# Substitutions in a minibinder against a DUF86 domain-containing protein

The target was a DUF86 domain-containing protein from Methanomethylophilaceae.

Target sequence: MVKGGRELGVLRDNLEWIIRYAEGIEEYRTYFGDDFETFADTEVYQDACYSKINQITQCLDRVASKYPEFYTQNFSMPIGSIKGIRNIISHQYENVDVRIVWRFMTEEIPVWESDARSALMRIDDGGDHSLKSPATKRKGFRELFRKH

Starting binder sequence: NEVSPEELAEAKEELKEAVENPPAGVSPERAGMHYIYAKAGEVDQSLEESNMKRVISKLYDQLQEELERLVQ

Backbone model:
């Protein structure tokens, strides 16, 4: 549980930056091409994504270090994996395995964004959110599709 | 500094265990990738980074085989 207004502001800022950087990666995927072959053949695309991944991992490091219980309650990525992600994208001494980075970008980054958004909503609403009806929202899409 | 066959075999077994027994709410695929990321974080020196990258590429190959096995 988060304590105090200052700690809540620090958490909010980190969560918002995680979301913003993840959106940036989605923008790169749209701009350059949302396919592995394009990513693997385009060094500037790779470098742009590595930069944003690094920034997200720094935000996650801060949350995990300062608020470890909050981190484990809100993120499914184990704390021990964050350093490894940075090591994987380091290419000063050896080629990066872009297959692994592509999997991370396409499968893990969206989960981090979703987790951060959910955590941010819980902080803003104190865990009591009245903007939706779970039953109605869950079934509305299928009912609408069937009626058309 | 080269990866011993024993260390690689142990890592492959740990990967298999992570894929077969994922934490609640985590898919077998994500659990396997989380293991690979954690393994990459065990390296503290740049000279060992080339060995680490070779190991995690081999673990990634193994992950594909494990996931195919689960589908069958």
């Amino acid at each position: 549980m988060v304590k105090g207004g200052r700690e809540l502001g620090v958490l909010r800022d980190n969560l918002e930056w995680i979301i913003r950087y993840a959106e940036g990666i989605e923008e790169y995927r749209t701009y350059f091409g949302d396919d592995f072959e394009t990513f693997a053949d385009t060094e500037v695309y790779q470098d742009a994504c590595y930069s944003k991944i690094n920034q997200i991992t720094q935000c996650l490091d801060r949350v995990a270090s300062k608020y470890p219980e909050f981190y484990t309650q809100n993120f499914s990525m184990p704390i021990g994996s964050i350093k490894g992600i940075r090591n994987i994208i380091s290419h000063q001494y050896e080629n990066v395995d872009v297959r692994i980075v592509w999997r991370f970008m396409t499968e893990e980054i969206p989960v981090w964004e979703s987790d951060a958004r959910s955590a941010l909503m819980r902080i803003d609403d104190g865990g009591d959110h009245s903007l939706k009806s779970p039953a109605t929202k869950r079934k509305g899409f299928r009912e609408l599709f069937r009626k058309h | 500094n080269e990866v011993s066959p024993e260390e690689l075999a142990e890592a492959k077994e740990e990967l298999k265990e992570a894929v077969e027994n994922p934490p609640a709410g985590v898919s077998p695929e994500r659990a396997g990738m989380h293991y690979i990321y954690a393994k990459a974080g065990e390296v503290d020196q740049s000279l060992e980074e080339s060995n680490m990258k070779r190991v995690i590429s081999k673990l990634y190959d193994q992950l594909q085989e494990e996931l195919e096995r689960l589908v069958q």

The target site spanned helices and loops from S76 to V111. It combined hydrophobic residues (M77, I85, I88, I100, F104) with polar and charged ones (N87, N95, D97, R99, R103, E108). The 72-residue binder faced it with its second and third helices.

All structures and effects on binding described here were computed predictions, not laboratory measurements. Each variant was made from, and compared with, the best design up to that point, called the parent.

## Q to V at position 45, M to Q at 52 and Q to L at 64

Binding was evaluated for these substitutions, which were predicted to help. Binder position 45 made no stable contact before or after, and Q52 lost the packing of methionine against target N87. Binder Q64 had hydrogen-bonded to target R103, whereas L64 only grazed R99 and R103. These contacts did not explain the gain. The variant became the parent.

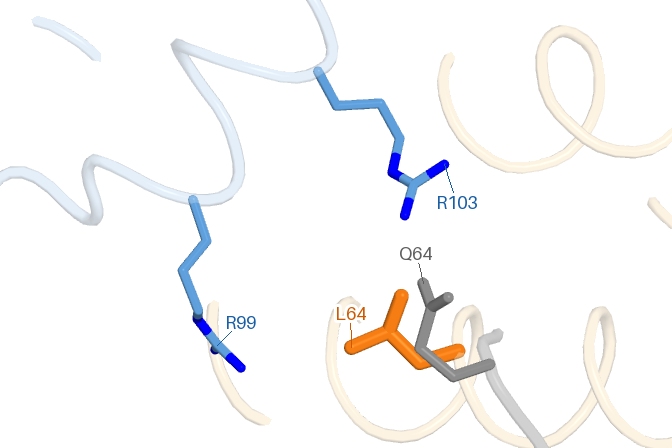
Q to L at position 64 near target R99 and R103, with the old side chain gray, the new one orange and target residues blue. In every panel, a dashed line is a polar contact in that particular model; the text follows the consensus of the predictions, so the two can differ.

## V to Y at position 26, Y to N at 37 and E to R at 48

Predicted affinity was far lower than the parent's, and the binder could not be placed reliably. Binder Y37 had rested against target M77, S81, I85, I88 and F104, whereas V26 and E48 had made little or no contact. Replacing the aromatic ring with a small polar amide was the likeliest cause, though it was not tested alone.

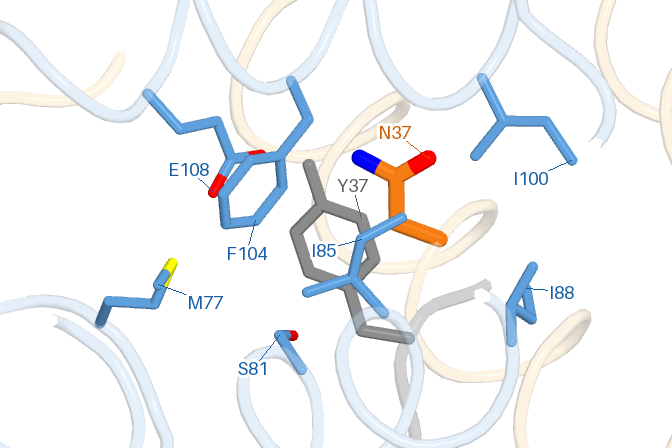
Y to N at position 37, with target M77, I85, I88 and F104.

## R to A at position 30, A to G at 40 and D to A at 61

These substitutions made the modelled binder much less sticky. Binder R30 had hydrogen-bonded to target S76, formed a salt bridge with E108 and lain against V111, while A30 merely brushed E108. Binder G40 kept a backbone hydrogen bond to target N87 but lost packing against G84 and I88. Binder A61 touched target V96 instead of pairing with R99, and the binder shifted. Any of these losses could have contributed.

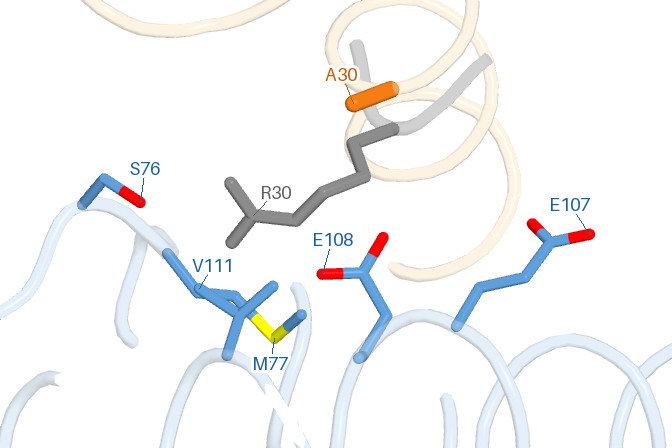
R to A at position 30, with target S76, E108 and V111.

## E to L at position 48, E to L at 49 and S to E at 50

This combination was predicted to hurt binding. None of the three positions touched the target consistently in either design, so direct contacts offered no explanation. The binder moved, with its Y37 trading target I88 for I100 and its E29 no longer lying against target R103.

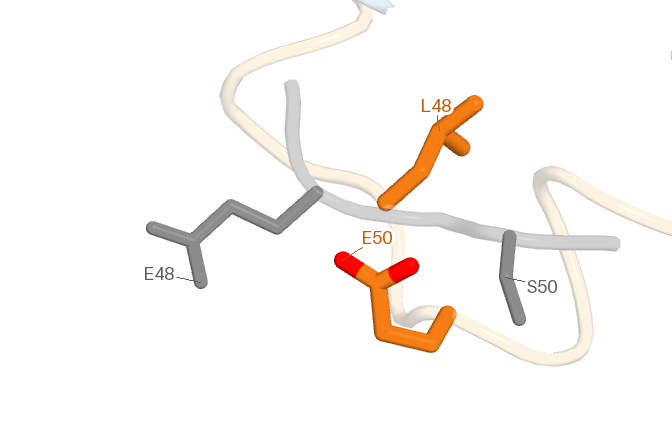
S to E at position 50 and E to L at 48, with the old binder laid onto the new pose and no target residue close enough to draw.

## S to L at position 50

Predicted affinity was higher than the parent's. Binder S50 had made no stable contact, and L50 only grazed target N95. Elsewhere, binder Y37 gained packing against target I100 and a hydrogen bond to the F104 backbone, and the backbone of binder G41 bonded to target N87. The benefit may have been indirect, although the same Y37 gains had accompanied the previous, unfavorable variant. L50 was carried forward.

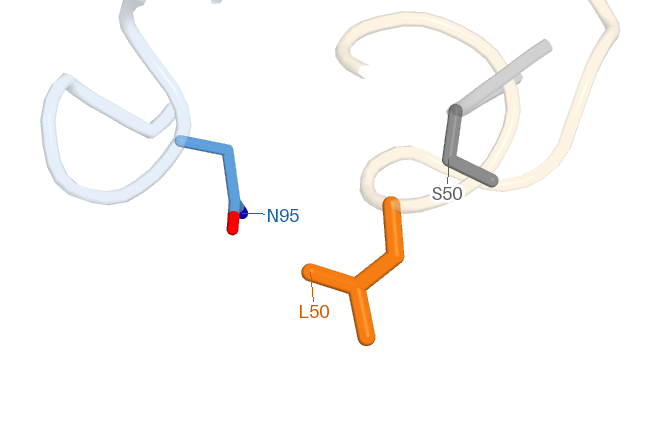
S to L at position 50 near target N95, with the old binder laid onto the new pose.

## R to Y at position 30

Tyrosine made the modelled binder much less sticky. The hydrogen bond to target S76, salt bridge with E108 and packing against V111 gave way to glancing contacts, and the binder shifted. This single substitution suggested that the position needed arginine's reach and positive charge, which a neutral ring could not offer to target E108.

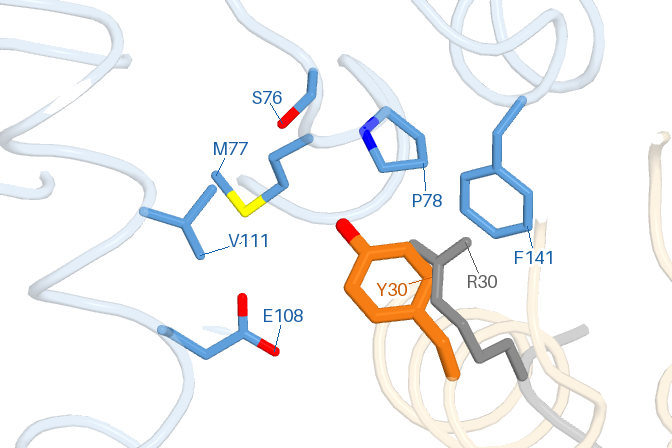
R to Y at position 30, with target S76, M77, P78, E108 and V111.

## A to L at position 40, D to A at 44 and V to Q at 45

These substitutions together helped predicted binding. In the parent, binder A40 only brushed target I88, whereas L40 packed against both I88 and I100. Binder A44 and the restored Q45 each lightly touched target N87, where their predecessors had made no stable contact. Leucine's hydrophobic fit against two isoleucines was a plausible cause, but it was not isolated. All three were carried forward.

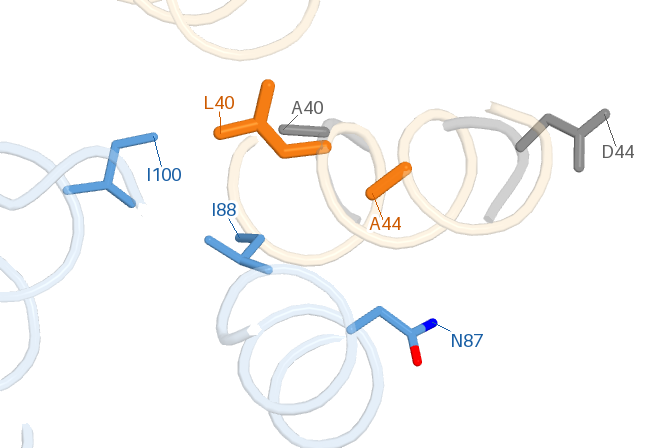
A to L at position 40 and D to A at 44, with target N87, I88 and I100.

## E to V at position 29, L to G at 40 and G to L at 41

Computed affinity fell far below the parent's. Binder V29 lay against target E107 and lost glutamate's salt bridge with R103, while binder G40 lost the contacts with target I88 and I100. Binder L41 pressed against target K83, G84 and N87, where glycine had made a backbone hydrogen bond to N87. Moving the bulk one position along may have caused the accompanying shift in pose.

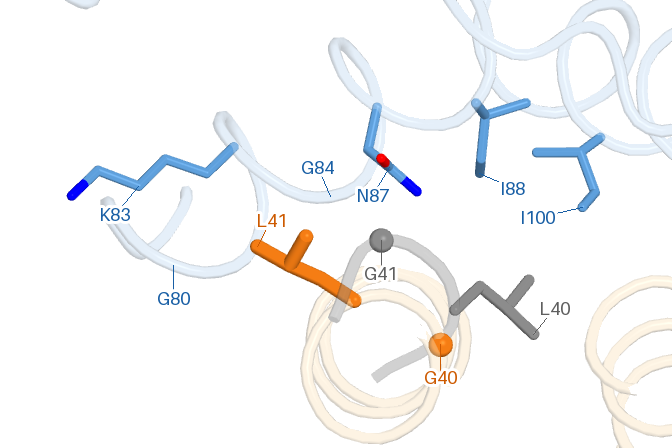
G to L at position 41 and L to G at 40, with target K83, G84, N87, I88 and I100.

## Y to G at position 60

Glycine left the modelled binder much less sticky. Binder Y60 had rested against target R99 and I100, and G60 reached neither. The ring probably mattered by covering the isoleucine and the nonpolar part of the arginine, although glycine may also have destabilized the binder's third helix.

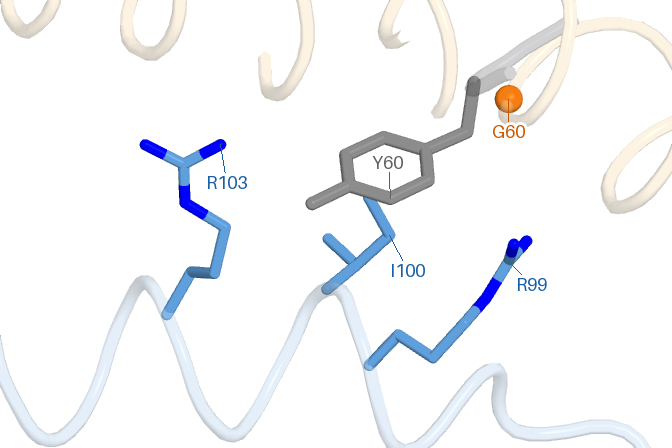
Y to G at position 60, with target R99, I100 and R103.

## S to E at position 57

Binding was evaluated for this substitution, which was predicted to hurt. Binder S57 had hydrogen-bonded to target D97. Glutamate still touched D97 but placed a negative charge beside it, so repulsion probably replaced a favorable bond.

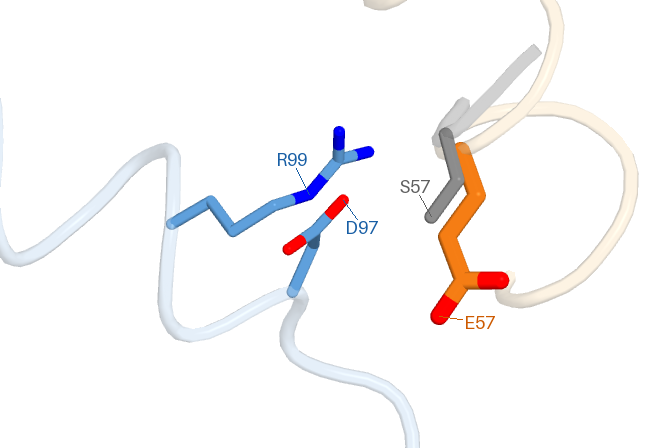
S to E at position 57, with target D97 and R99.

## R to N at position 30, Y to E at 37 and S to N at 57

Predicted affinity was far lower, and no dependable binding arrangement emerged. In the parent, binder R30 had paired with target E108, and binder S57 with target D97. Binder Y37 had lain among target M77, I85, I100 and F104, where burying a charged glutamate would likely be costly. The three effects could not be separated.

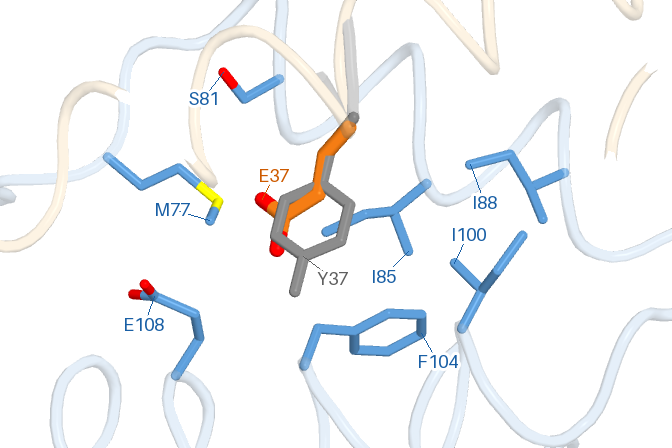
Y to E at position 37, laid onto the earlier design's pose, with target M77, I85, I100 and F104.

## H to K at position 34, Y to D at 35 and K to Q at 53

This set made the modelled binder much less sticky. Binder K34 kept histidine's contacts with target M77, P78 and S81 but lost its hydrogen bond to E108. Binder position 35 grazed target S81 either way, while binder Q53 lost target V96 and gained a hydrogen bond to the N95 backbone. Binder R30 also lost its bond to target S76, and binder Y37 its packing against target M77, so disruption around position 34 may have contributed.

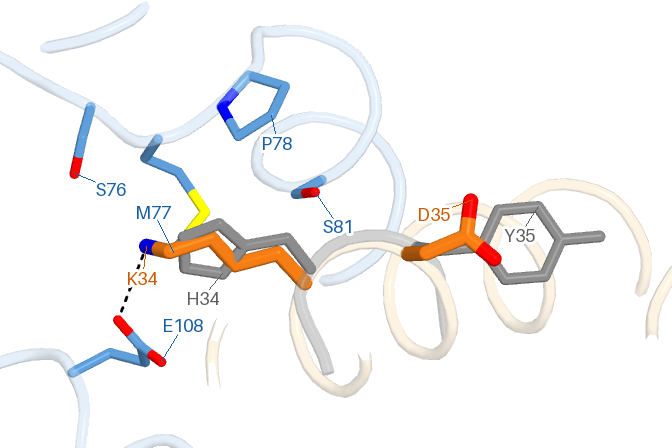
H to K at position 34 and Y to D at 35, with target M77, P78, S81 and E108.

## L to Y at position 40

Tyrosine was predicted to hurt binding severely. Like leucine, it packed against target I88 and I100, but neighboring binder G41 lost its backbone hydrogen bond to target N87. The larger, rigid ring may have fitted poorly and held the backbone away.

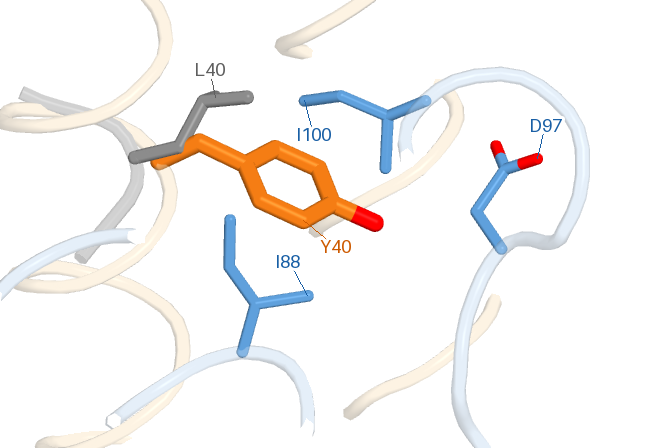
L to Y at position 40, with target I88, D97 and I100.

## Y to E at position 37, K to M at 53 and L to F at 64

Computed affinity was far lower than the parent's, and the binder's placement was uncertain. Binder K53 had lain against target N95 and V96, and binder L64 had only brushed target R103. All three variants with a polar, nonaromatic residue at position 37 had lost a reliable pose, which implicated that position, although each carried other substitutions.

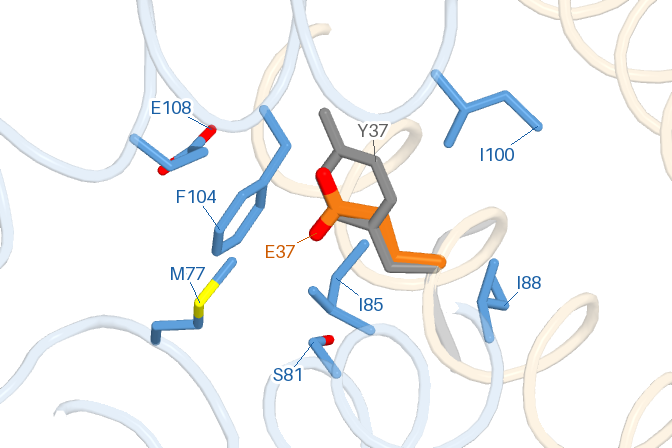
Y to E at position 37, with target M77, I85, I100 and F104.

## H to N at position 34, Y to W at 37 and Y to D at 60

These substitutions left the modelled binder much less sticky. Binder W37 made broad contact, including target I85, I88, I100 and F104, and hydrogen-bonded to E108 instead of the F104 backbone. Binder N34 lost target M77 and E108, and binder D60 exchanged packing against target R99 for a salt bridge with R103. Binder E29 and R30 also lost interactions. The new contacts apparently did not offset the losses, and tryptophan's own effect remained unknown.

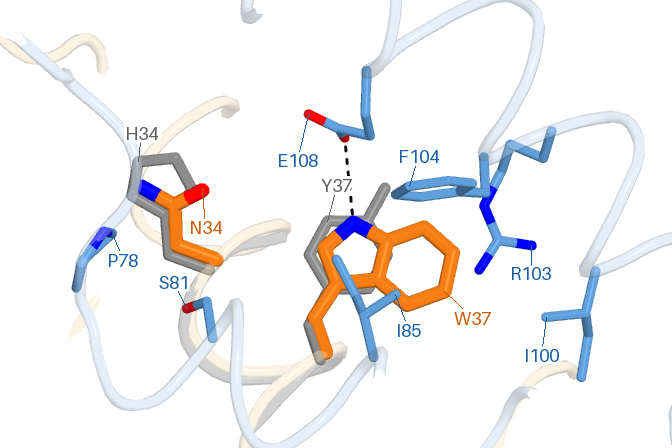
Y to W at position 37 and H to N at 34, with target P78, I85, F104 and E108 and the old binder laid onto the new pose.

## Q to H at position 52

Histidine neither clearly helped nor hurt predicted binding. Binder Q52 had only grazed target N87, whereas H52 hydrogen-bonded to target H91 and lay against H91 and N95. Binder E49 also gained bonds to target H91 and the Q92 backbone. The contacts did not explain the lack of benefit, and the parent was retained.

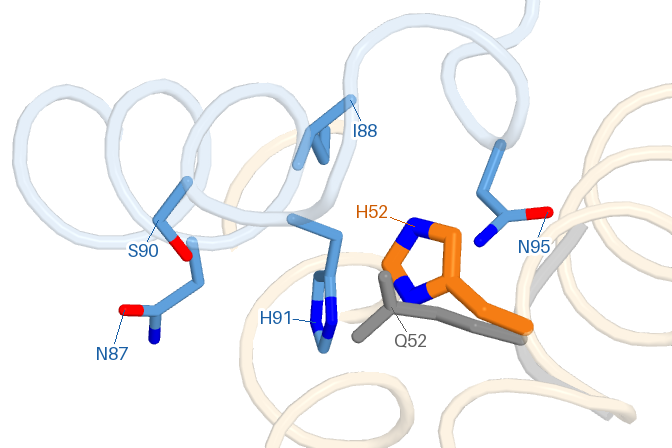
Q to H at position 52, with target N87, H91 and N95.

## The best design and what the predictions favored

The best design was the variant that introduced L40, and its predicted binding was far better than the starting binder's. It differed from the start by L40, A44, L50, Q52 and L64, and its interface was modelled with confidence.

Final binder sequence: NEVSPEELAEAKEELKEAVENPPAGVSPERAGMHYIYAKLGEVAQSLEELNQKRVISKLYDQLLEELERLVQ

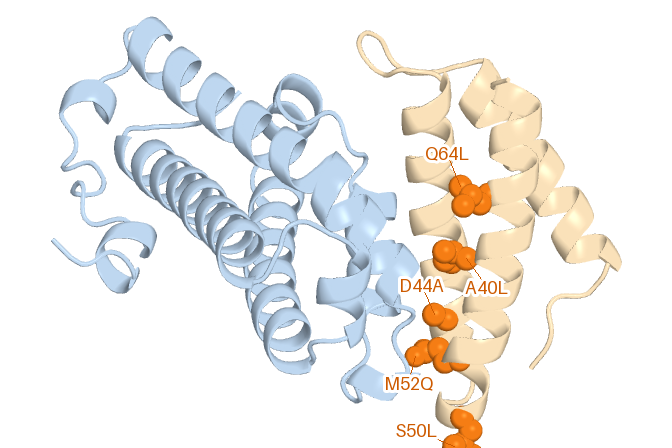
The final complex, with the target pale blue, the binder pale orange and side chains that differ from the start as orange spheres.

The predictions favored a hydrophobic center, with binder Y37 against target M77, I85, I100 and F104, a medium-sized aliphatic L40 against target I88 and I100, and an aromatic Y60 against target R99 and I100. Around it they favored complementary polar groups, chiefly a positive R30 beside target E108 and a small, neutral S57 beside target D97. Single substitutions supported binder positions 30, 40, 57 and 60, as well as leucine at 50 despite its slight contact. Support for binder E29, H34, Y37, G41, K53 and D61 came only from combined substitutions.

The predictions disfavored tyrosine at binder position 30 or 40, glycine at 60 and a negative charge at 57. Less directly, they also disfavored small polar or charged residues at 37 and glycine at 40. Extra contacts alone did not reliably improve predicted binding.